Minibinder mutations against an archaeal MobA-like NTP transferase domain

The starting design was a 65-residue minibinder that laid its first strand alongside an edge strand of the target, an archaeal MobA-like NTP transferase domain-containing protein. All structures and binding changes here were computed, not measured in the lab.

Target sequence: MSFIGLLLAGGKSLRMGQDKSLMFGGVARKKELLFRIGACRVIVLCGEAARINMFEGEVWPDPEHCNGIHEVVEWAIGELDDDVLLVPCDAFLLEEKACSAFVELAKNGGVPVDGDGRRQPLFSYIPRTFDVPKTASSMREIVKLLPTINTQKYGLIFTNFNRSEQLKEYRDELSRL

Starting binder: MSREDVELAEAVASEMKEKHGRRFSYAPAPGGFPLNLIPVGSSPDDEEIRAEAQRALEEEYRRSR

Folding the sequences together gives this model.
Amino acid sequence: MSFIGLLLAGGKSLRMGQDKSLMFGGVARKKELLFRIGACRVIVLCGEAARINMFEGEVWPDPEHCNGIHEVVEWAIGELDDDVLLVPCDAFLLEEKACSAFVELAKNGGVPVDGDGRRQPLFSYIPRTFDVPKTASSMREIVKLLPTINTQKYGLIFTNFNRSEQLKEYRDELSRL
Amino acid sequence: MSREDVELAEAVASEMKEKHGRRFSYAPAPGGFPLNLIPVGSSPDDEEIRAEAQRALEEEYRRSR
Repeated sequence: MSFIGLLLAGGKSLRMGQDKSLMFGGVARKKELLFRIGACRVIVLCGEAARINMFEGEVWPDPEHCNGIHEVVEWAIGELDDDVLLVPCDAFLLEEKACSAFVELAKNGGVPVDGDGRRQPLFSYIPRTFDVPKTASSMREIVKLLPTINTQKYGLIFTNFNRSEQLKEYRDELSRL
Repeated sequence: MSREDVELAEAVASEMKEKHGRRFSYAPAPGGFPLNLIPVGSSPDDEEIRAEAQRALEEEYRRSR
């Protein structure tokens, strides 16, 4: 079975001085990557409705009742009947081979880890049969019962860049994009 | 928003891109139609382009039913 890519583009990053969804090839580069690794559909979760016209293709704004990314993800999964792969728009180092390898290992559900071995819920593969906990108050809680997939060897691939200091710290890696 | 609805939107958006050189978002719509076609970016002709695209989508939707 194929999967739907949910591209998380709702957060503005005032700390970086510009919109993260537009940096390093932006949402378009990640959509292309998702289609190449087998997504049958890619939906950009754009946050507020004013952001819809920033992105080409299928774009869903946040529902009024959602507060925080975990509620948006829960809602979006409930509107779909496919496995989903989550990708944050600030995953600037995401690359095709590692992402494809992760999906193969996670086809029955999984959460990758970063180079420090920490689970990365925003990169989770969530099967359509997975029951999202109704009591979850964070992405960590939503994916708590999914298995950990050891992706530590991929280093920074499963890392989102949410602070400008990270751009400086990993300048060499980002320059190869 | 069904797969078929997205496919209709993609077809209309492709025609509009060829005709006007504009890209579109396909977003969920309230009120009876499955989605809206919204021009990407900002341009003085956005209202006219959006209205043309939306009419084309509504026409295709009627034909497909």

Binder F24 and Y26 made backbone hydrogen bonds to target G57 and V59. On the same binder strand, S25 hydrogen-bonded to the backbone of target I52 and F55, S25 and A27 lay against target I52, and P28 rested on target W60. In the binder's loops, R23 and V40 met target E56, G41 hydrogen-bonded to target N53, and M1 reached target R41 and E58.

Every mutation was in the binder. Each mutant was built on, and compared with, the best design so far, called the baseline.

The S25M, A27M and V40L changes together seemed to hurt predicted binding badly. The mutant could not be placed reliably on the target. Three larger side chains may have crowded the surface around target I52 and E56, and methionine lacks the hydroxyl that serine can offer to backbone.

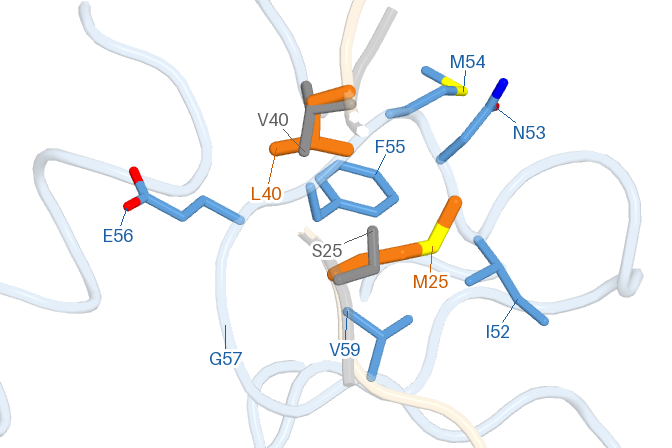
S25M and V40L overlaid on the baseline pose near target I52, F55 and E56, with old side chains gray, new ones orange and target residues blue. These views use one predicted model apiece and draw its polar contacts as dashes; only those that persist from model to model count as bonds in the text.

A quick pass on A27M with P28L, both in the first strand, predicted much weaker binding. Binder M27 lay against target P61 instead of I52, L28 only grazed target W60, and S25 gained contact with target V59 but lost its hydrogen bond to F55. The strand probably sat less snugly with the larger residues.

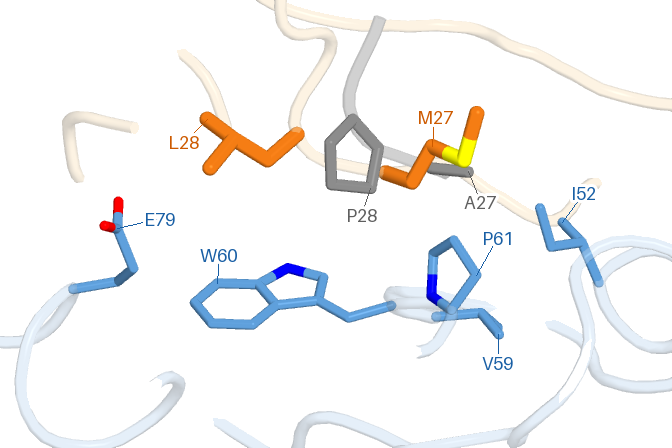
A27M and P28L near target I52, W60 and P61.

The M1D and P28Y pair was predicted to hurt binding. Binder D1 lost the contacts with target R41 and E58, although V6 now reached the latter. The tyrosine brushed target V59 and P61 without taking over proline's place on W60.

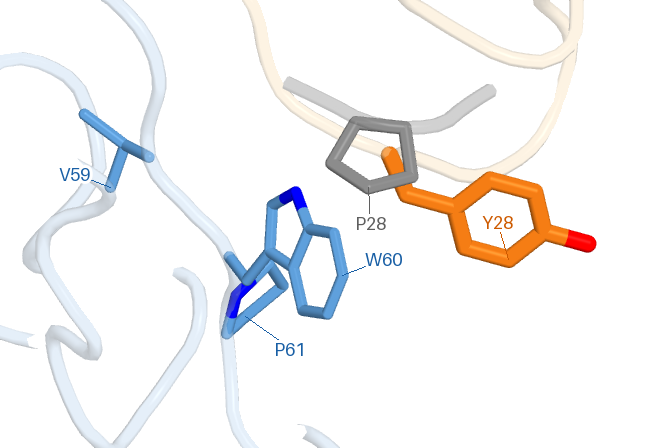
P28Y near target V59, W60 and P61.

Relative to the baseline, Y26F with P28S seemed to strongly disfavor the modelled complex. Binder F26 kept the tyrosine's backbone bonds and its packing on target G57 and E58. Binder S28 held no lasting contact, and S25 lost its bond to target F55. This suggested the missing proline mattered more, though the two mutations were not separated.

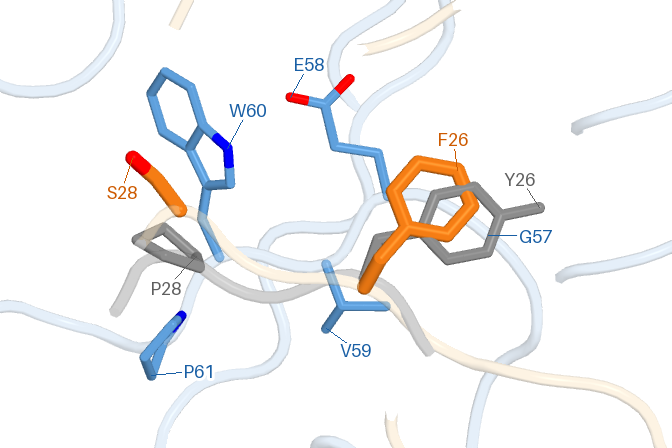
Y26F and P28S beside the target stretch from G57 to P61.

The S25N and A27T mutant looked like a far worse binder than the baseline in the prediction. No dependable pose emerged. Both replacements are polar and only modestly larger, so the space beside target I52 may have been too tight even for these.

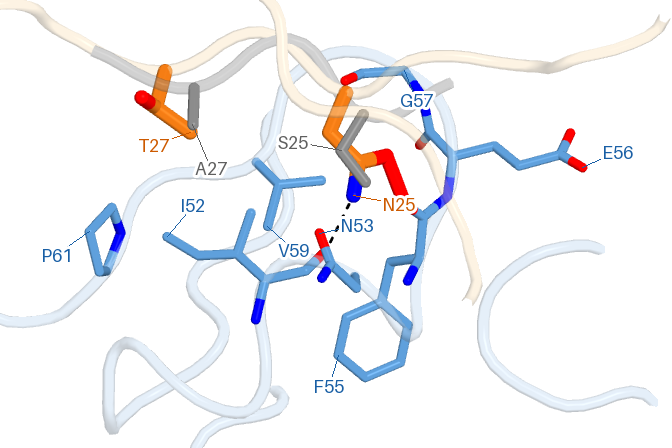
S25N and A27T near target I52, F55 and V59.

In terms of predicted binding, F24E with S25F was a large step backward. Its position on the target was uncertain. A phenyl ring at binder position 25 probably could not fit where serine had, and the new glutamate added negative charge near the acidic target E56 and E58.

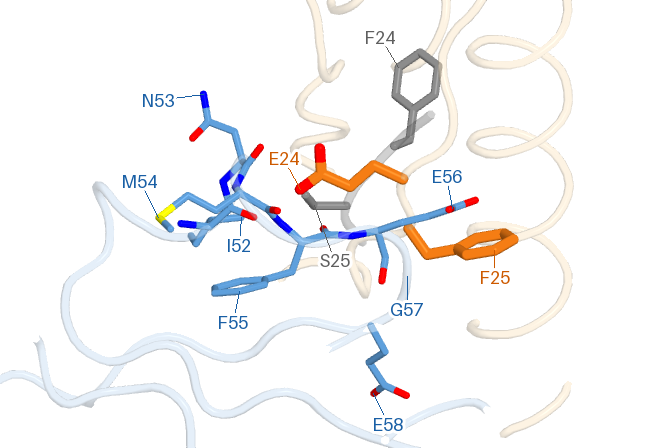
F24E and S25F overlaid on the baseline pose near target I52, E56, G57 and E58.

The S42D and E60A changes, in a loop and the second helix, seemed to help predicted binding, and both were carried into a new baseline. Neither position had touched the target steadily, and afterward binder D42 only skimmed target N53. Binder V6 replaced M1 against target E58, and R23 lost its salt bridge to target E56. These shifts did not explain the gain.

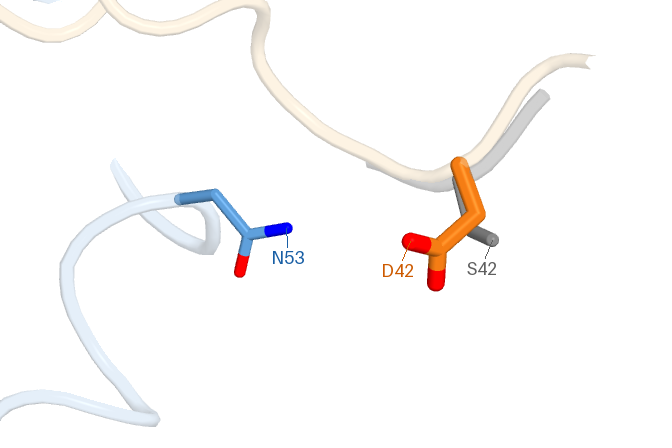
S42D near target N53.

A quick pass on R23K with P39D pointed to weaker predicted binding. Binder K23 still lay against target E56, and D39, in the second strand, touched target N53 as lightly as proline had. Binder I38 gained packing on target I52, but G41 lost a hydrogen bond to target N53. Removing the rigid proline may have loosened the loop that followed it.

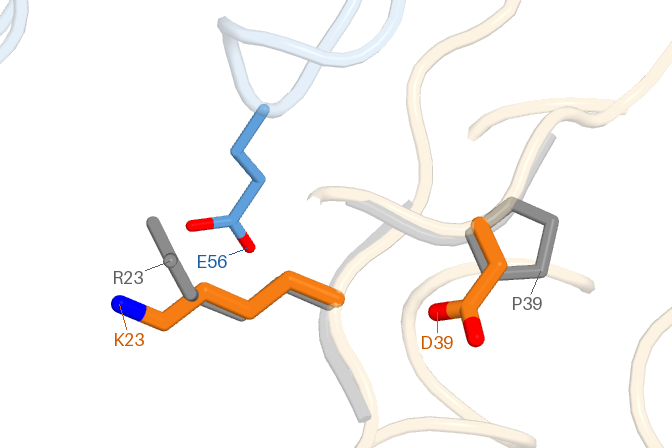
R23K and P39D, with target E56.

The G31S change was predicted to be neutral for binding and was not kept. Neither glycine nor serine at this loop position made a lasting target contact.

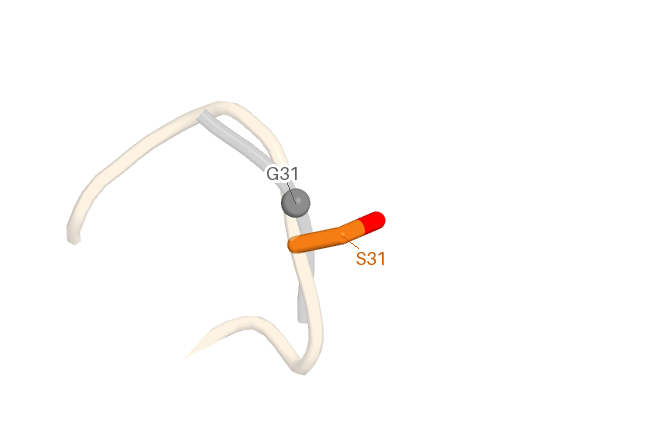
G31S, with no target residue close enough to draw.

Relative to the baseline, N36M seemed to favor the modelled complex, and it was kept. This second-strand residue stayed off the target before and after. However, binder R23 regained its salt bridge to target E56, and I38 packed against target I52. The hydrophobic methionine may have helped indirectly by settling the binder's own sheet.

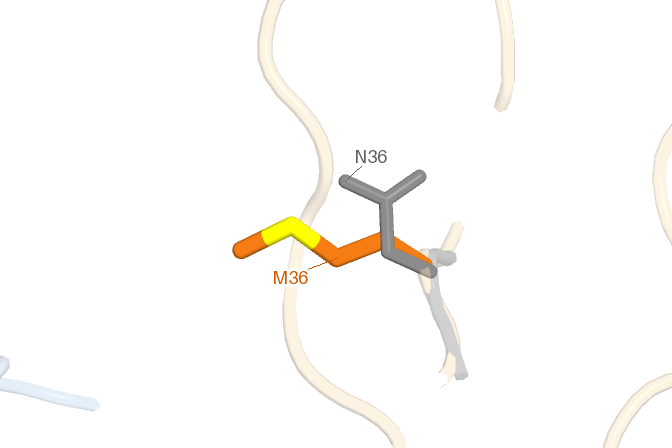
N36M, with no target residue in range.

The D5L, E10Q and R50E mutant looked like neither a better nor a worse binder in the prediction, so the baseline stayed. All three sat in helices and had no stable target contact in either form. Binder M1 returned to target E58, while I38 lost contact with target N53.

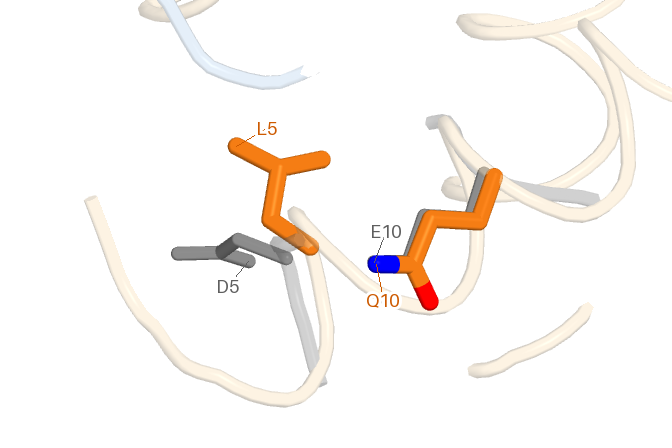
D5L and E10Q, with no target residue near enough to show.

In terms of predicted binding, V6W, S25V and G41N together were a major step backward. No trustworthy pose was found. Tryptophan added bulk where binder V6 had met target E58, valine removed the hydroxyl at position 25, and asparagine replaced the flexible glycine bonded to target N53. Any of these could have been responsible.

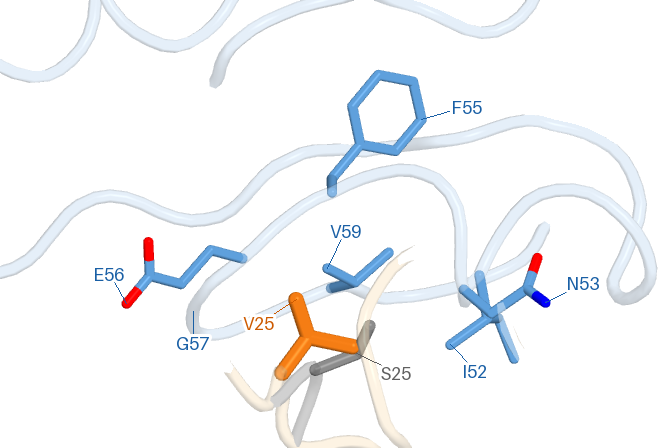
S25V overlaid on the baseline pose near target I52 and F55.

The K17N, R23H and Y26K changes seemed to hurt predicted binding. Binder K17, in the first helix, and R23 had both formed salt bridges with target E56. Now N17 made no lasting contact, and H23 offered packing and a hydrogen bond but no salt bridge. Binder K26 preserved the strand pairing and its packing, so lost charge pairing with target E56 was a plausible cause.

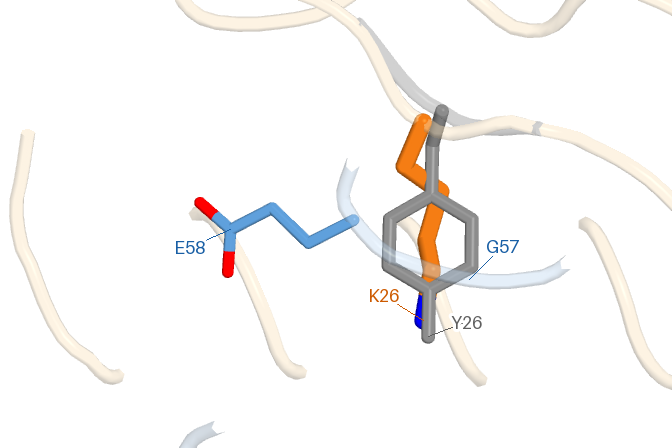
Y26K beside target G57 and E58.

A quick second pass on G31S, now with N36M present, again left predicted binding about the same, and it was not kept. The loop residue still did not engage the target.

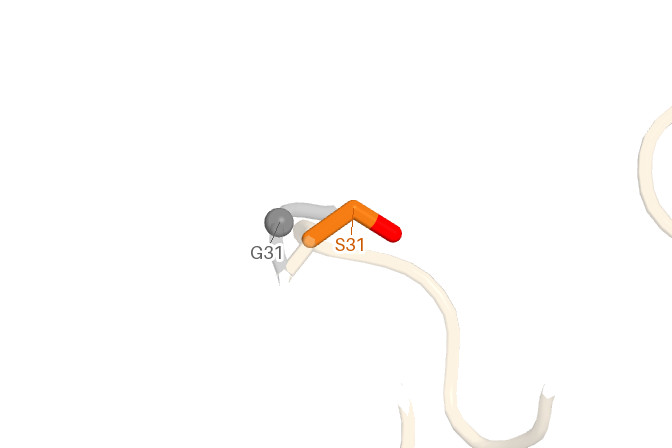
G31S, with no target residue within drawing distance.

The V6I, K17R and A27V combination was predicted to hurt binding. Binder R17 kept the salt bridge to target E56, but I6 lay against target R41 instead of E58. Binder V27 touched target V59 as well as I52, while I38 left target N53. The branched valine may have nudged the surfaces apart, consistent with the other mutants that enlarged position 27.

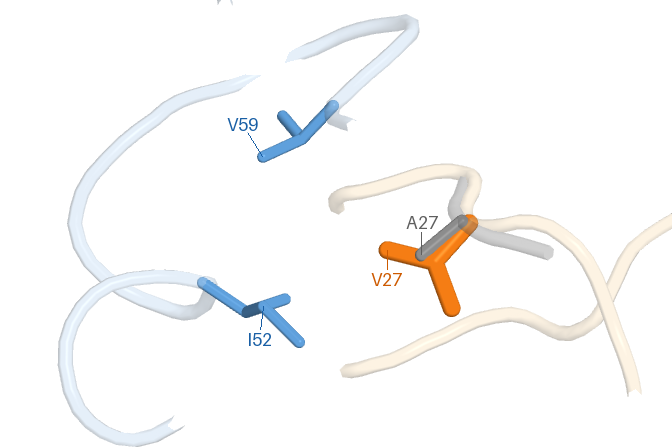
A27V near target I52 and V59.

Relative to the baseline, E10Q, S14A and L35M together seemed to favor the modelled complex, and all three were kept. The first-helix positions 10 and 14 stayed off the target. Binder M35, in the second strand, came lightly against target E58, and R23 lost its salt bridge to target E56. The contacts gave no clear reason for the gain, though alanine generally stabilizes a helix better than serine.

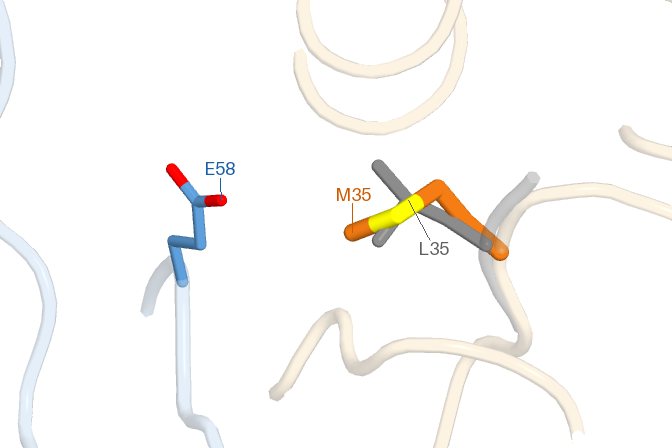
L35M near target E58.

The P28N mutant looked like a much worse binder than the baseline in the prediction. Asparagine lost the packing on target W60. Binder V6 and K17 also let go of target E58 and E56, and renewed contacts from M1 and R23 did not compensate. This lone mutation showed that the proline mattered, probably because its ring suited the flat tryptophan and stiffened the strand's end.

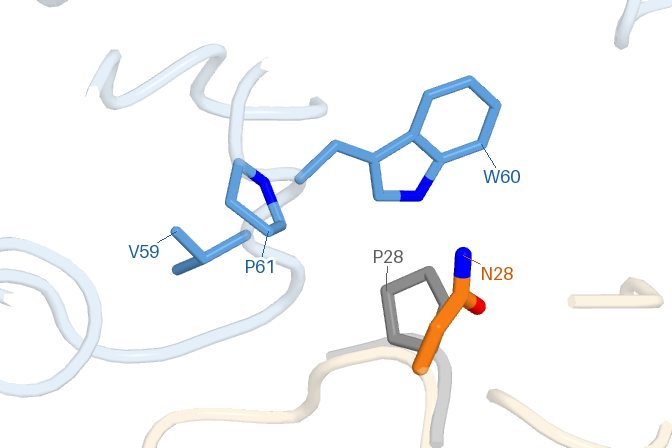
P28N near target V59, W60 and P61.

In terms of predicted binding, V40I was a step backward from the baseline. Isoleucine reached target F55 as well as E56, binder M1 touched target W60, and R23 recovered its salt bridge. However, binder G41 lost its backbone-to-backbone bond with target N53, and I38 lost its packing there. One extra carbon apparently displaced the loop.

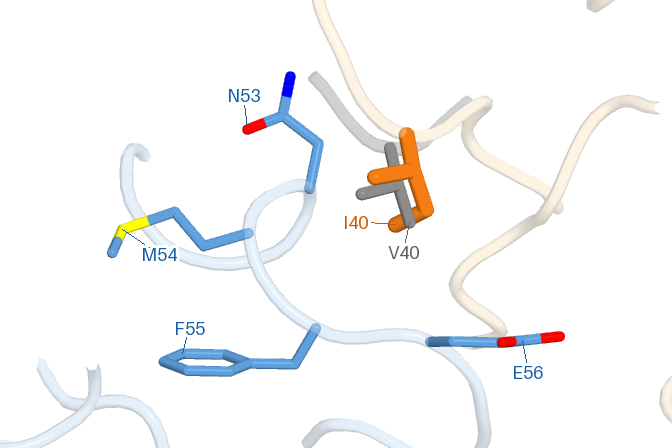
V40I near target N53, F55 and E56.

The best design overall carried E10Q, S14A, L35M, N36M, S42D and E60A. It had a confidently modelled interface and was predicted to bind far better than the start.

Final binder: MSREDVELAQAVAAEMKEKHGRRFSYAPAPGGFPMMLIPVGDSPDDEEIRAEAQRALEEAYRRSR

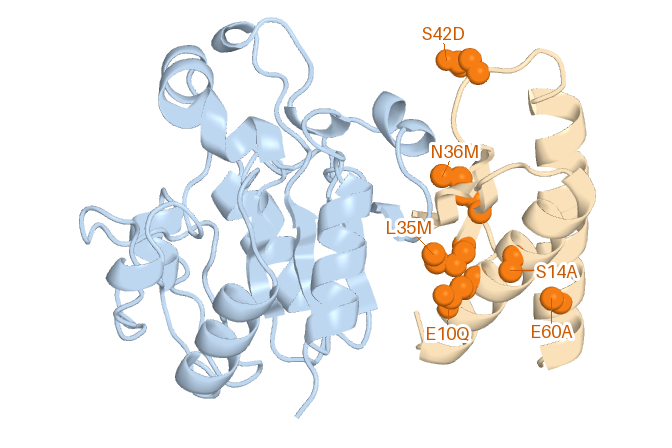
The final complex, with the target pale blue, the binder pale orange and side chains that differ from the start as orange spheres.

The predictions favored a binder strand paired through positions 24 and 26 with target G57 and V59, with small residues facing target I52: serine at 25, which also bonded to target backbone, and alanine at 27. Every mutant that enlarged either fared worse, though always alongside other mutations. Proline at 28, against target W60, was favored over every replacement tried.

Around the strand, the favored arrangement had positively charged binder K17 and R23 at target E56, V6 on target E58, and I38 on target I52 and N53. Valine at 40 and glycine at 41 kept the binder's loop bonded to target N53. The predictions argued against adding bulk at these close contacts, even where it touched more of the target. The predicted gains came from positions with little or no direct contact, such as methionine at 36, with the central strand left intact.